The starting design is an 88-residue helical minibinder that lays its second and fourth helices, a loop and the start of its third helix against a response regulator receiver domain-containing protein from Pontibacter.

Target: MNKLTNILLVDDDPIANYVNKTLLEKIDGVEQVTTAPNGKVALQLLEQQTSPNNTPDLILLDINMPVMNGIEFMQAYKELAIEGKETIKVIILTTSNHPRDLACFTDLPIAGFLNKPLTSGKISGLLDEHFPA

Starting design: SIVRELEREIENAKELSDENKDDLRMLVKRLAGFIKVANGEEGVDGLDPPDDLKAFLKKNPGHLEEYARKLERYIREYMEYVKAEAAQ

Modelled complex:
Amino acid sequence: MNKLTNILLVDDDPIANYVNKTLLEKIDGVEQVTTAPNGKVALQLLEQQTSPNNTPDLILLDINMPVMNGIEFMQAYKELAIEGKETIKVIILTTSNHPRDLACFTDLPIAGFLNKPLTSGKISGLLDEHFPA
Amino acid sequence: SIVRELEREIENAKELSDENKDDLRMLVKRLAGFIKVANGEEGVDGLDPPDDLKAFLKKNPGHLEEYARKLERYIREYMEYVKAEAAQ
């Protein structure tokens, strides 16, 4: 079972990244929250891993971003060869619960979805589901 | 001030759990930091933003008020989310 230590936040809104980092830093054991403003930078960060300890345990991914959106990121991520990839949980942050809006991810390697806004309660649910003690 | 108004609103909201209030208190403290920097009372390095936010703010110092408004809106959206759940 993976302990949640390293988190990658991917969102083009700097305030969303700032708020989510503030909430995630409350989690016991979290040592690093890294931000990326789009999917391209997120991929670069993943490809530049020089230490296994820097591989994220959790990626929180927004869908609508410039340069490389969340769908394009997941398509490239699916083909990405990095050490420890199979243990990474990718959770999509969305403003929609409509099945049609979520169907874009059916064949992509995601662990789930969370509706915005992120709260400590939603974080606790994510931990219980994906990082059980 | 807006900070004091939000603090009062948070403490008086019956729909908010202690966990909700802790989240919101932390966010309001961060908002207070943005306002202090915007007013010239502290430097940008007194904030704890992600690296991309820090670089952006140094390049675009006039955006602090916009970011403060966005953070205030997030705080209010959080409270509205909780109130909507409680009404179900």

Helix 2 runs along target Tyr18, Val19, Thr22 and Lys26, while helix 4 stretches from target Ile15 to Pro117 and Lys122. Every structure and binding outcome here is a prediction, with no experiment behind it. Each step alters the parent sequence, meaning the best design so far, and only improvements carry forward. Residues belong to the binder unless introduced as the target's.

Problem: Would you expect D22S+R30F+F34P+Y74W to help this binder engage the target?

Solution: No, it is predicted to hinder engagement. Phe30 gives up arginine's hydrogen bond to target Tyr18 and salt bridge to target Glu25, Trp74 leaves target Val19 for Thr95 and Lys116, and the pose shifts. Proline may also strain helix 2.

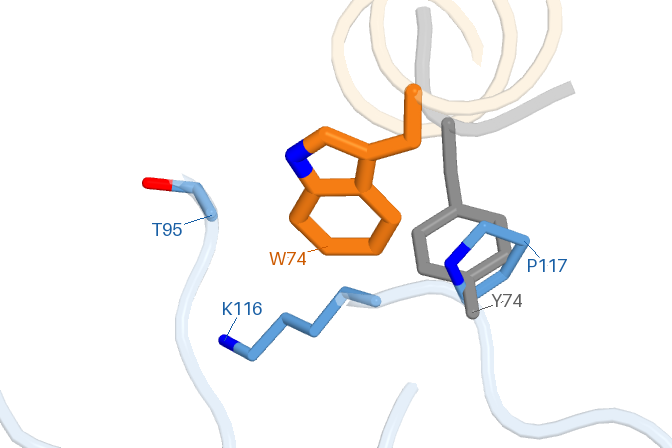
Y74W near target Thr95, Lys116 and Pro117, with the old binder overlaid on the new pose (old side chain gray, new orange, target blue). Dashes in these pictures mark polar contacts in a single prediction; the text counts only contacts that most of the models share.

Problem: Does F34P alone push affinity up or down?

Solution: Down, by prediction. Phe34 rests against target Tyr18, and proline loses that contact. Lacking a backbone NH, it probably suits the helix poorly too.

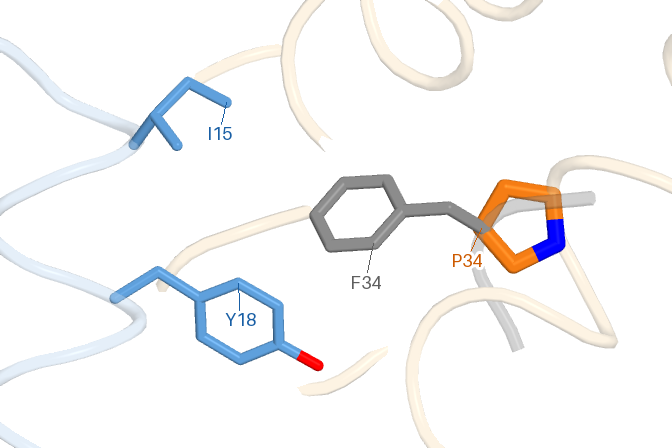
F34P beside target Ile15 and Tyr18.

Problem: Comment on whether F56Y favours or disfavours binding.

Solution: It is predicted to do neither. Neither ring makes lasting target contact from helix 3 in this pose.

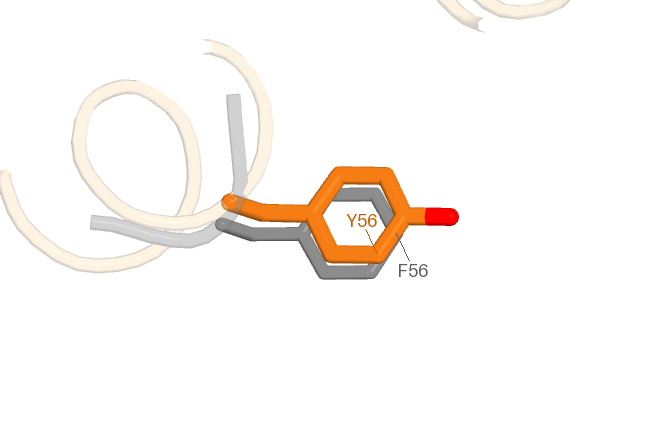
F56Y, with no target residue near enough to draw.

Problem: Would you expect E19R to help engagement?

Solution: Yes, it is predicted to help, and it joins the parent sequence. Both side chains touch target Ser120 from helix 2, so local contacts do not explain the gain. Elsewhere, Phe34 reaches target Ile15 and Asp52 hydrogen-bonds to target Tyr18.

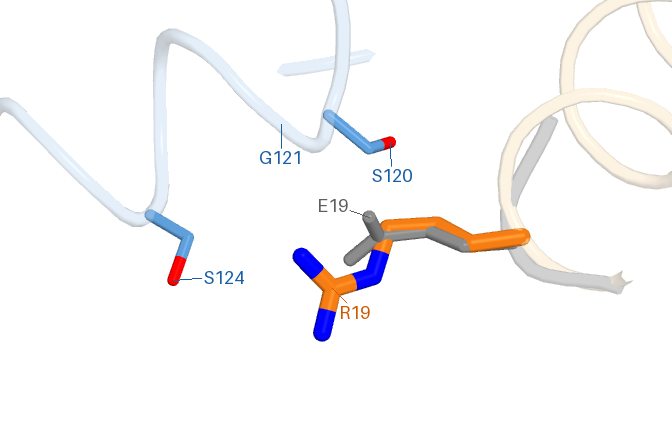
E19R near target Ser120, Gly121 and Ser124.

Problem: Which way does D23F+L53F+F56R+K70A push affinity?

Solution: Sharply down, in the model. Phe23 forfeits a salt bridge to target Lys26 and hydrogen bonds to target Ser120, while Ala70 loses a salt bridge to target Asp13. Phe53 merely takes over the patch that Phe56 covered, apparently too little compensation.

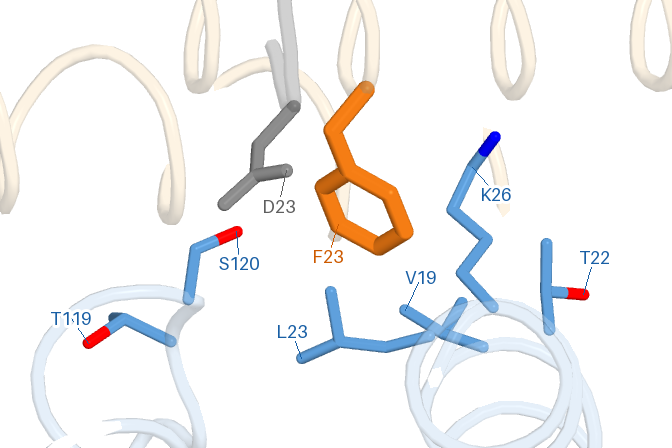
D23F amid target Val19, Thr22, Leu23, Lys26 and Ser120.

Problem: Does Y81F favour or disfavour binding?

Solution: Neither, by prediction. Phenylalanine on helix 4 still meets target Thr119 and Lys122, though not Pro117, suggesting the hydroxyl adds little.

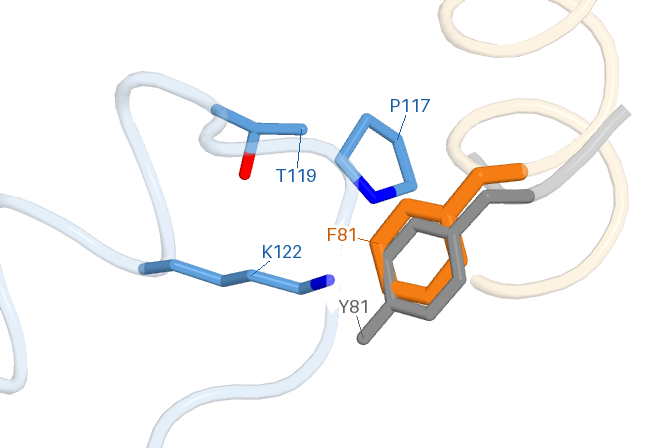
Y81F beside target Pro117, Thr119 and Lys122.

Problem: Should R19Y+D23R help the binder engage?

Solution: No, it is predicted to hinder engagement severely, and the binder cannot be placed reliably. Arg23 would put a positive charge where aspartate paired with target Lys26, a plausible cause, though Tyr19 may contribute.

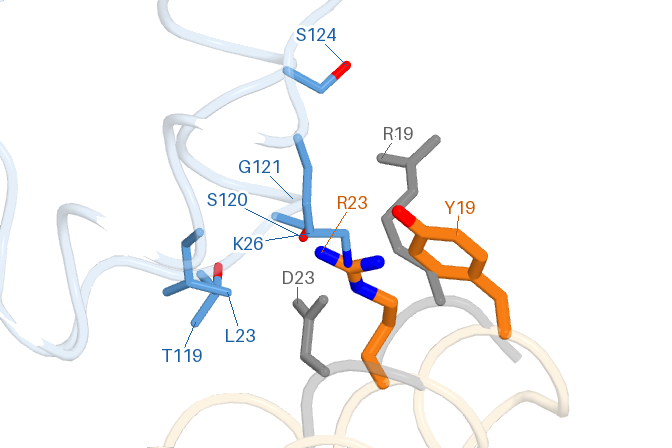
R19Y+D23R overlaid on the earlier pose, near target Leu23, Lys26, Ser120 and Ser124.

Problem: I'd welcome your opinion on whether N20D+Y81E pushes affinity up or down.

Solution: Up, by prediction, and both replacements enter the parent sequence. Glu81 keeps tyrosine's contacts and adds a salt bridge to target Lys122, while Asp20 only grazes target Ser120. The charge pair is an attractive explanation, but neither replacement is tested alone.

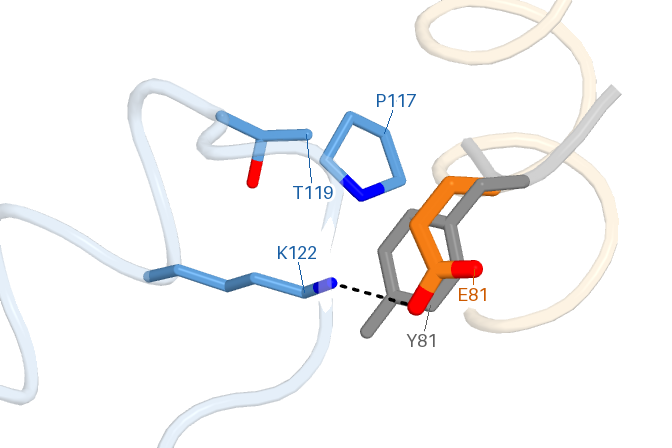
Y81E beside target Pro117, Thr119 and Lys122.

Problem: Comment on whether R19Q+F56Y favours binding.

Solution: It disfavours predicted binding. Gln19 lies against target Ser120, but Tyr56 loses the contacts Phe56 now makes with target Pro14, Ile15 and Tyr18. Asp52 also releases target Tyr18. Either replacement could be responsible.

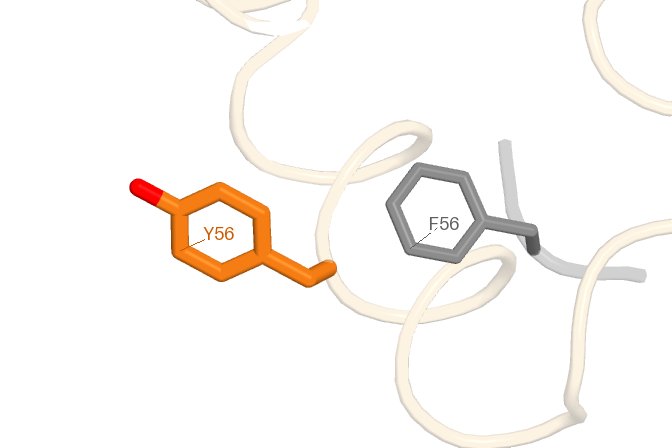
F56Y, with the old binder overlaid on the new pose and no target residue near enough to draw.

Problem: Would you expect D22H+F56L+Y67A+Y78H to help?

Solution: No, modelled engagement seems unaffected. The smaller Leu56 and Ala67 cover less of the target, and His78 trades a hydrogen bond to the backbone of target Ser120 for contact with target Leu23. New helix 2 contacts may offset the losses.

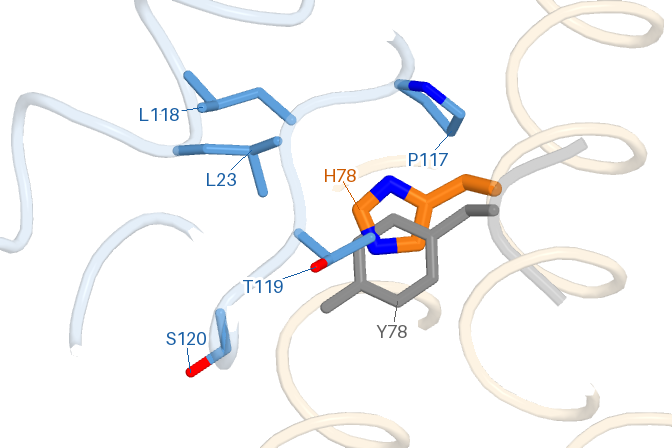
Y78H near target Leu23, Thr119 and Ser120.

Problem: Does S17N move affinity up or down?

Solution: Neither direction, the prediction suggests. This loop position goes from no stable contact to just brushing target Ser120, and probably remains too peripheral to matter.

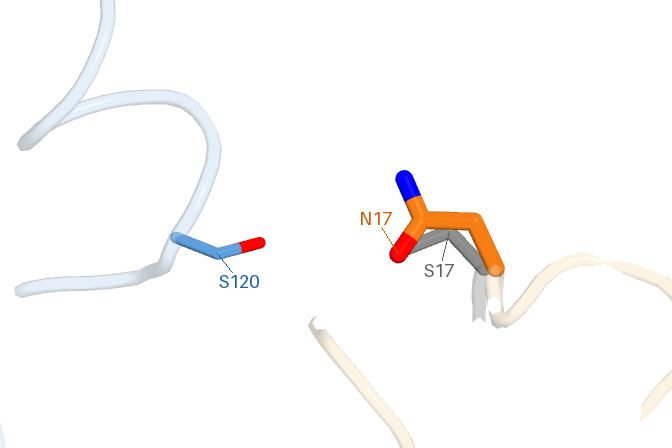
S17N beside target Ser120.

Problem: Does R19Y+F56Y+Y67R+Y78W favour or disfavour binding?

Solution: It strongly disfavours computed binding. Trp78 touches more of the target but loses the hydrogen bond to the backbone of target Ser120. Tyr56 leaves its hydrophobic patch and Asp52 releases target Tyr18. New hydrogen bonds from helix 2 apparently cannot compensate.

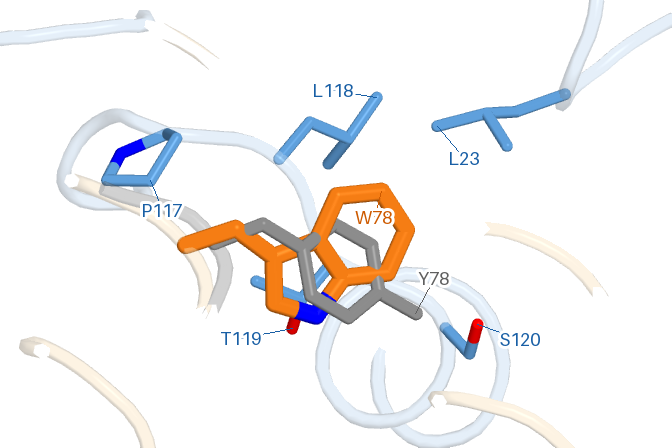
Y78W near target Leu23, Thr119 and Ser120.

Problem: Would D20T+M26L+A38V+Y67F help engagement?

Solution: No, predicted engagement is about the same. Leu26 meets target Thr22 and Lys26 as methionine does, and positions 20 and 38 remain marginal. Phe67 gains contact with target Tyr18 as Arg30 loses its hydrogen bond there, perhaps an even trade.

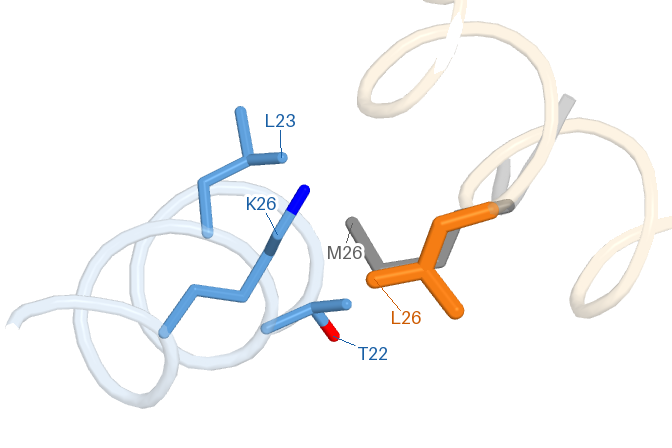
M26L beside target Thr22, Leu23 and Lys26.

Problem: In your opinion, does R30K+F56Y+Y67L+Y74K push affinity up or down?

Solution: Up, in the model, and all four enter the parent sequence. On helix 4, Lys74 leaves target Val19, Pro117 and Leu118 to form a salt bridge with target Asp13 and lie along target Ile15 and Ala16. Lysine's charged tip and nonpolar stem plausibly suit that mixed surface. The other three replacements keep fewer contacts, while Arg19 gains a hydrogen bond to target Ser124. The credit belongs to the set.

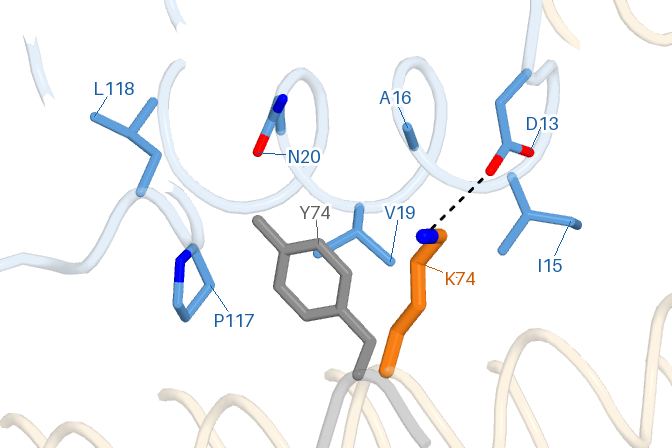
Y74K amid target Asp13, Ile15, Ala16, Val19 and Pro117.

Problem: Comment on whether L27A+K30H+L67I+E77M favours binding.

Solution: It is predicted to disfavour binding greatly. Ala27 touches target Tyr18 but loses leucine's hold on target Val19 and Thr22. The other replacements keep their partners, so lost hydrophobic packing along helix 2 is a likely, unproven contributor.

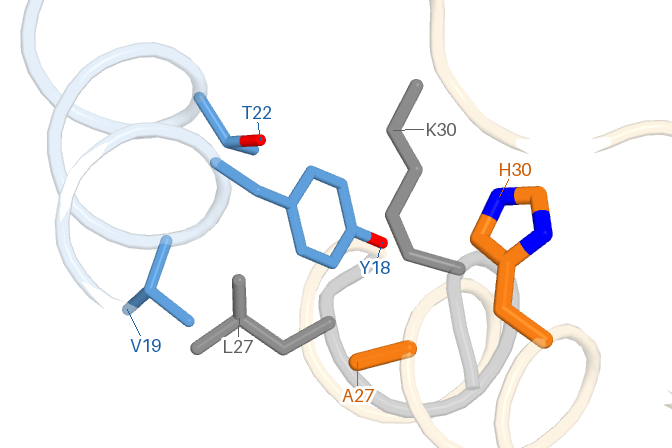
L27A+K30H near target Tyr18, Val19 and Thr22.

Problem: Would you expect R19A+D51E+D52N+K70Q to help?

Solution: No, expected engagement is far weaker. Ala19 cannot bond to target Ser124, Asn52 loses hydrogen bonds to target Asn17 and Thr35, and Gln70 drops the salt bridge to target Asp13. These polar losses probably add up.

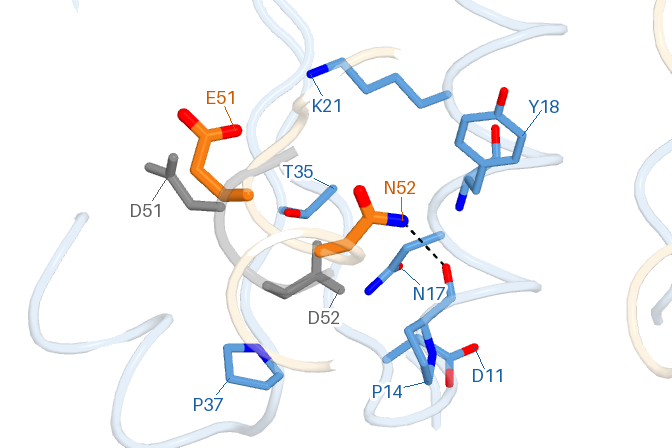
D51E+D52N near target Asn17, Thr35 and Pro37.

Problem: Which way does D22G+L53I push affinity?

Solution: Down, by prediction. Ile53 keeps contact with target Pro14 but loses target Tyr18. Position 22 has no steady partner either way, though glycine may loosen helix 2.

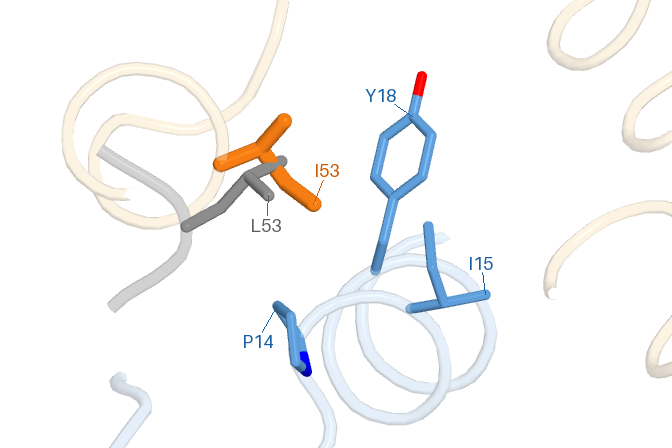
L53I beside target Pro14, Ile15 and Tyr18.

Problem: Does D52Q+K74G favour or disfavour binding?

Solution: It strongly disfavours modelled binding. Gly74 loses the salt bridge to target Asp13 and the neighbouring packing, and may destabilise helix 4. Gln52 still bonds to target Asn17, but exchanges target Thr35 and Pro37 for Pro14 and the backbone of Asp11.

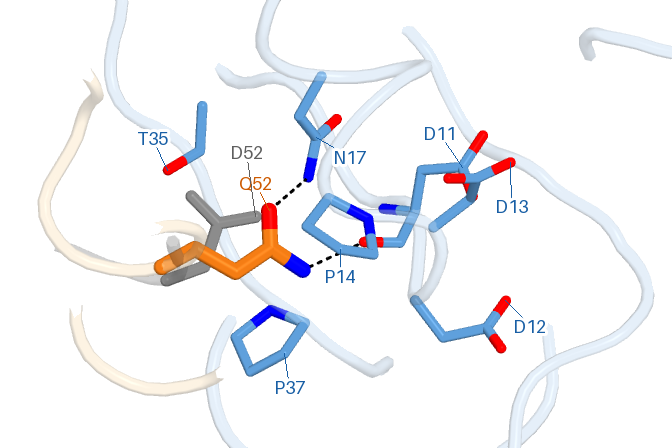
D52Q near target Asp11, Pro14, Asn17, Thr35 and Pro37.

Problem: Would you expect L47A to help engagement?

Solution: No, it is predicted to hinder it. The loop loses its backbone hydrogen bond to target Tyr18, and nearby Pro50 and Asp52 shed contacts. Alanine has the same backbone atoms, so leucine's side chain may hold the loop in shape.

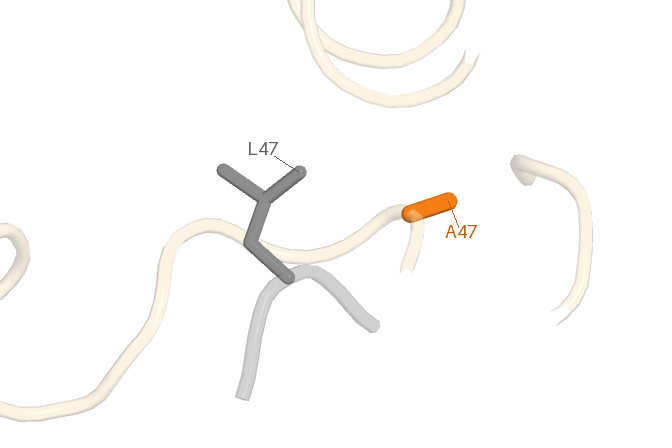
L47A, with the old binder overlaid on the new pose and no target residue near enough to draw.

The best design carries E19R+N20D+R30K+F56Y+Y67L+Y74K+Y81E. Its interface is modelled confidently, and it is predicted to bind far better than the starting design.

Final sequence: SIVRELEREIENAKELSDRDKDDLRMLVKKLAGFIKVANGEEGVDGLDPPDDLKAYLKKNPGHLEELARKLERKIREYMEEVKAEAAQ

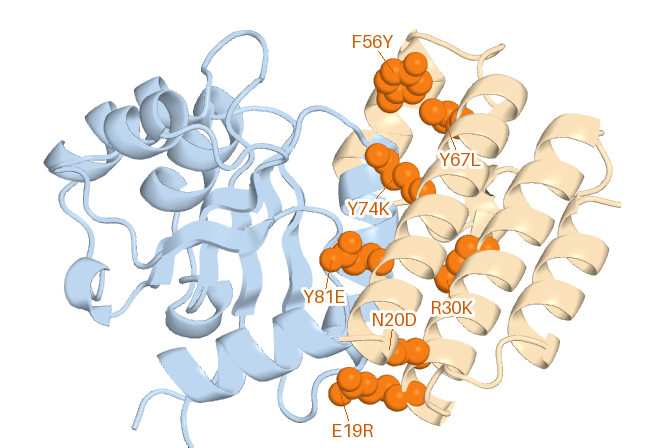
The final complex, with the target pale blue, the binder pale orange and side chains that differ from the start as orange spheres.

The predictions favour a hydrophobic centre bordered by matched charges. Leu27, Phe34 and Leu53 cover the target helix from Pro14 to Thr22. Around them, Asp23 pairs with target Lys26, Lys70 and Lys74 with target Asp13, and Glu81 with target Lys122. Arginine is preferred to glutamate at position 19, Asp52 supplies hydrogen bonds to target Asn17 and Thr35, and Leu47 appears to support the loop. Positions 17, 26 and 67 look more tolerant.

The predictions disfavour proline or glycine within the contacting helices, trimming Leu27 or Leu47 to alanine, and removing or reversing the paired charges. Of these warnings, only F34P and L47A rest on single replacements, and the others are inferred from combinations.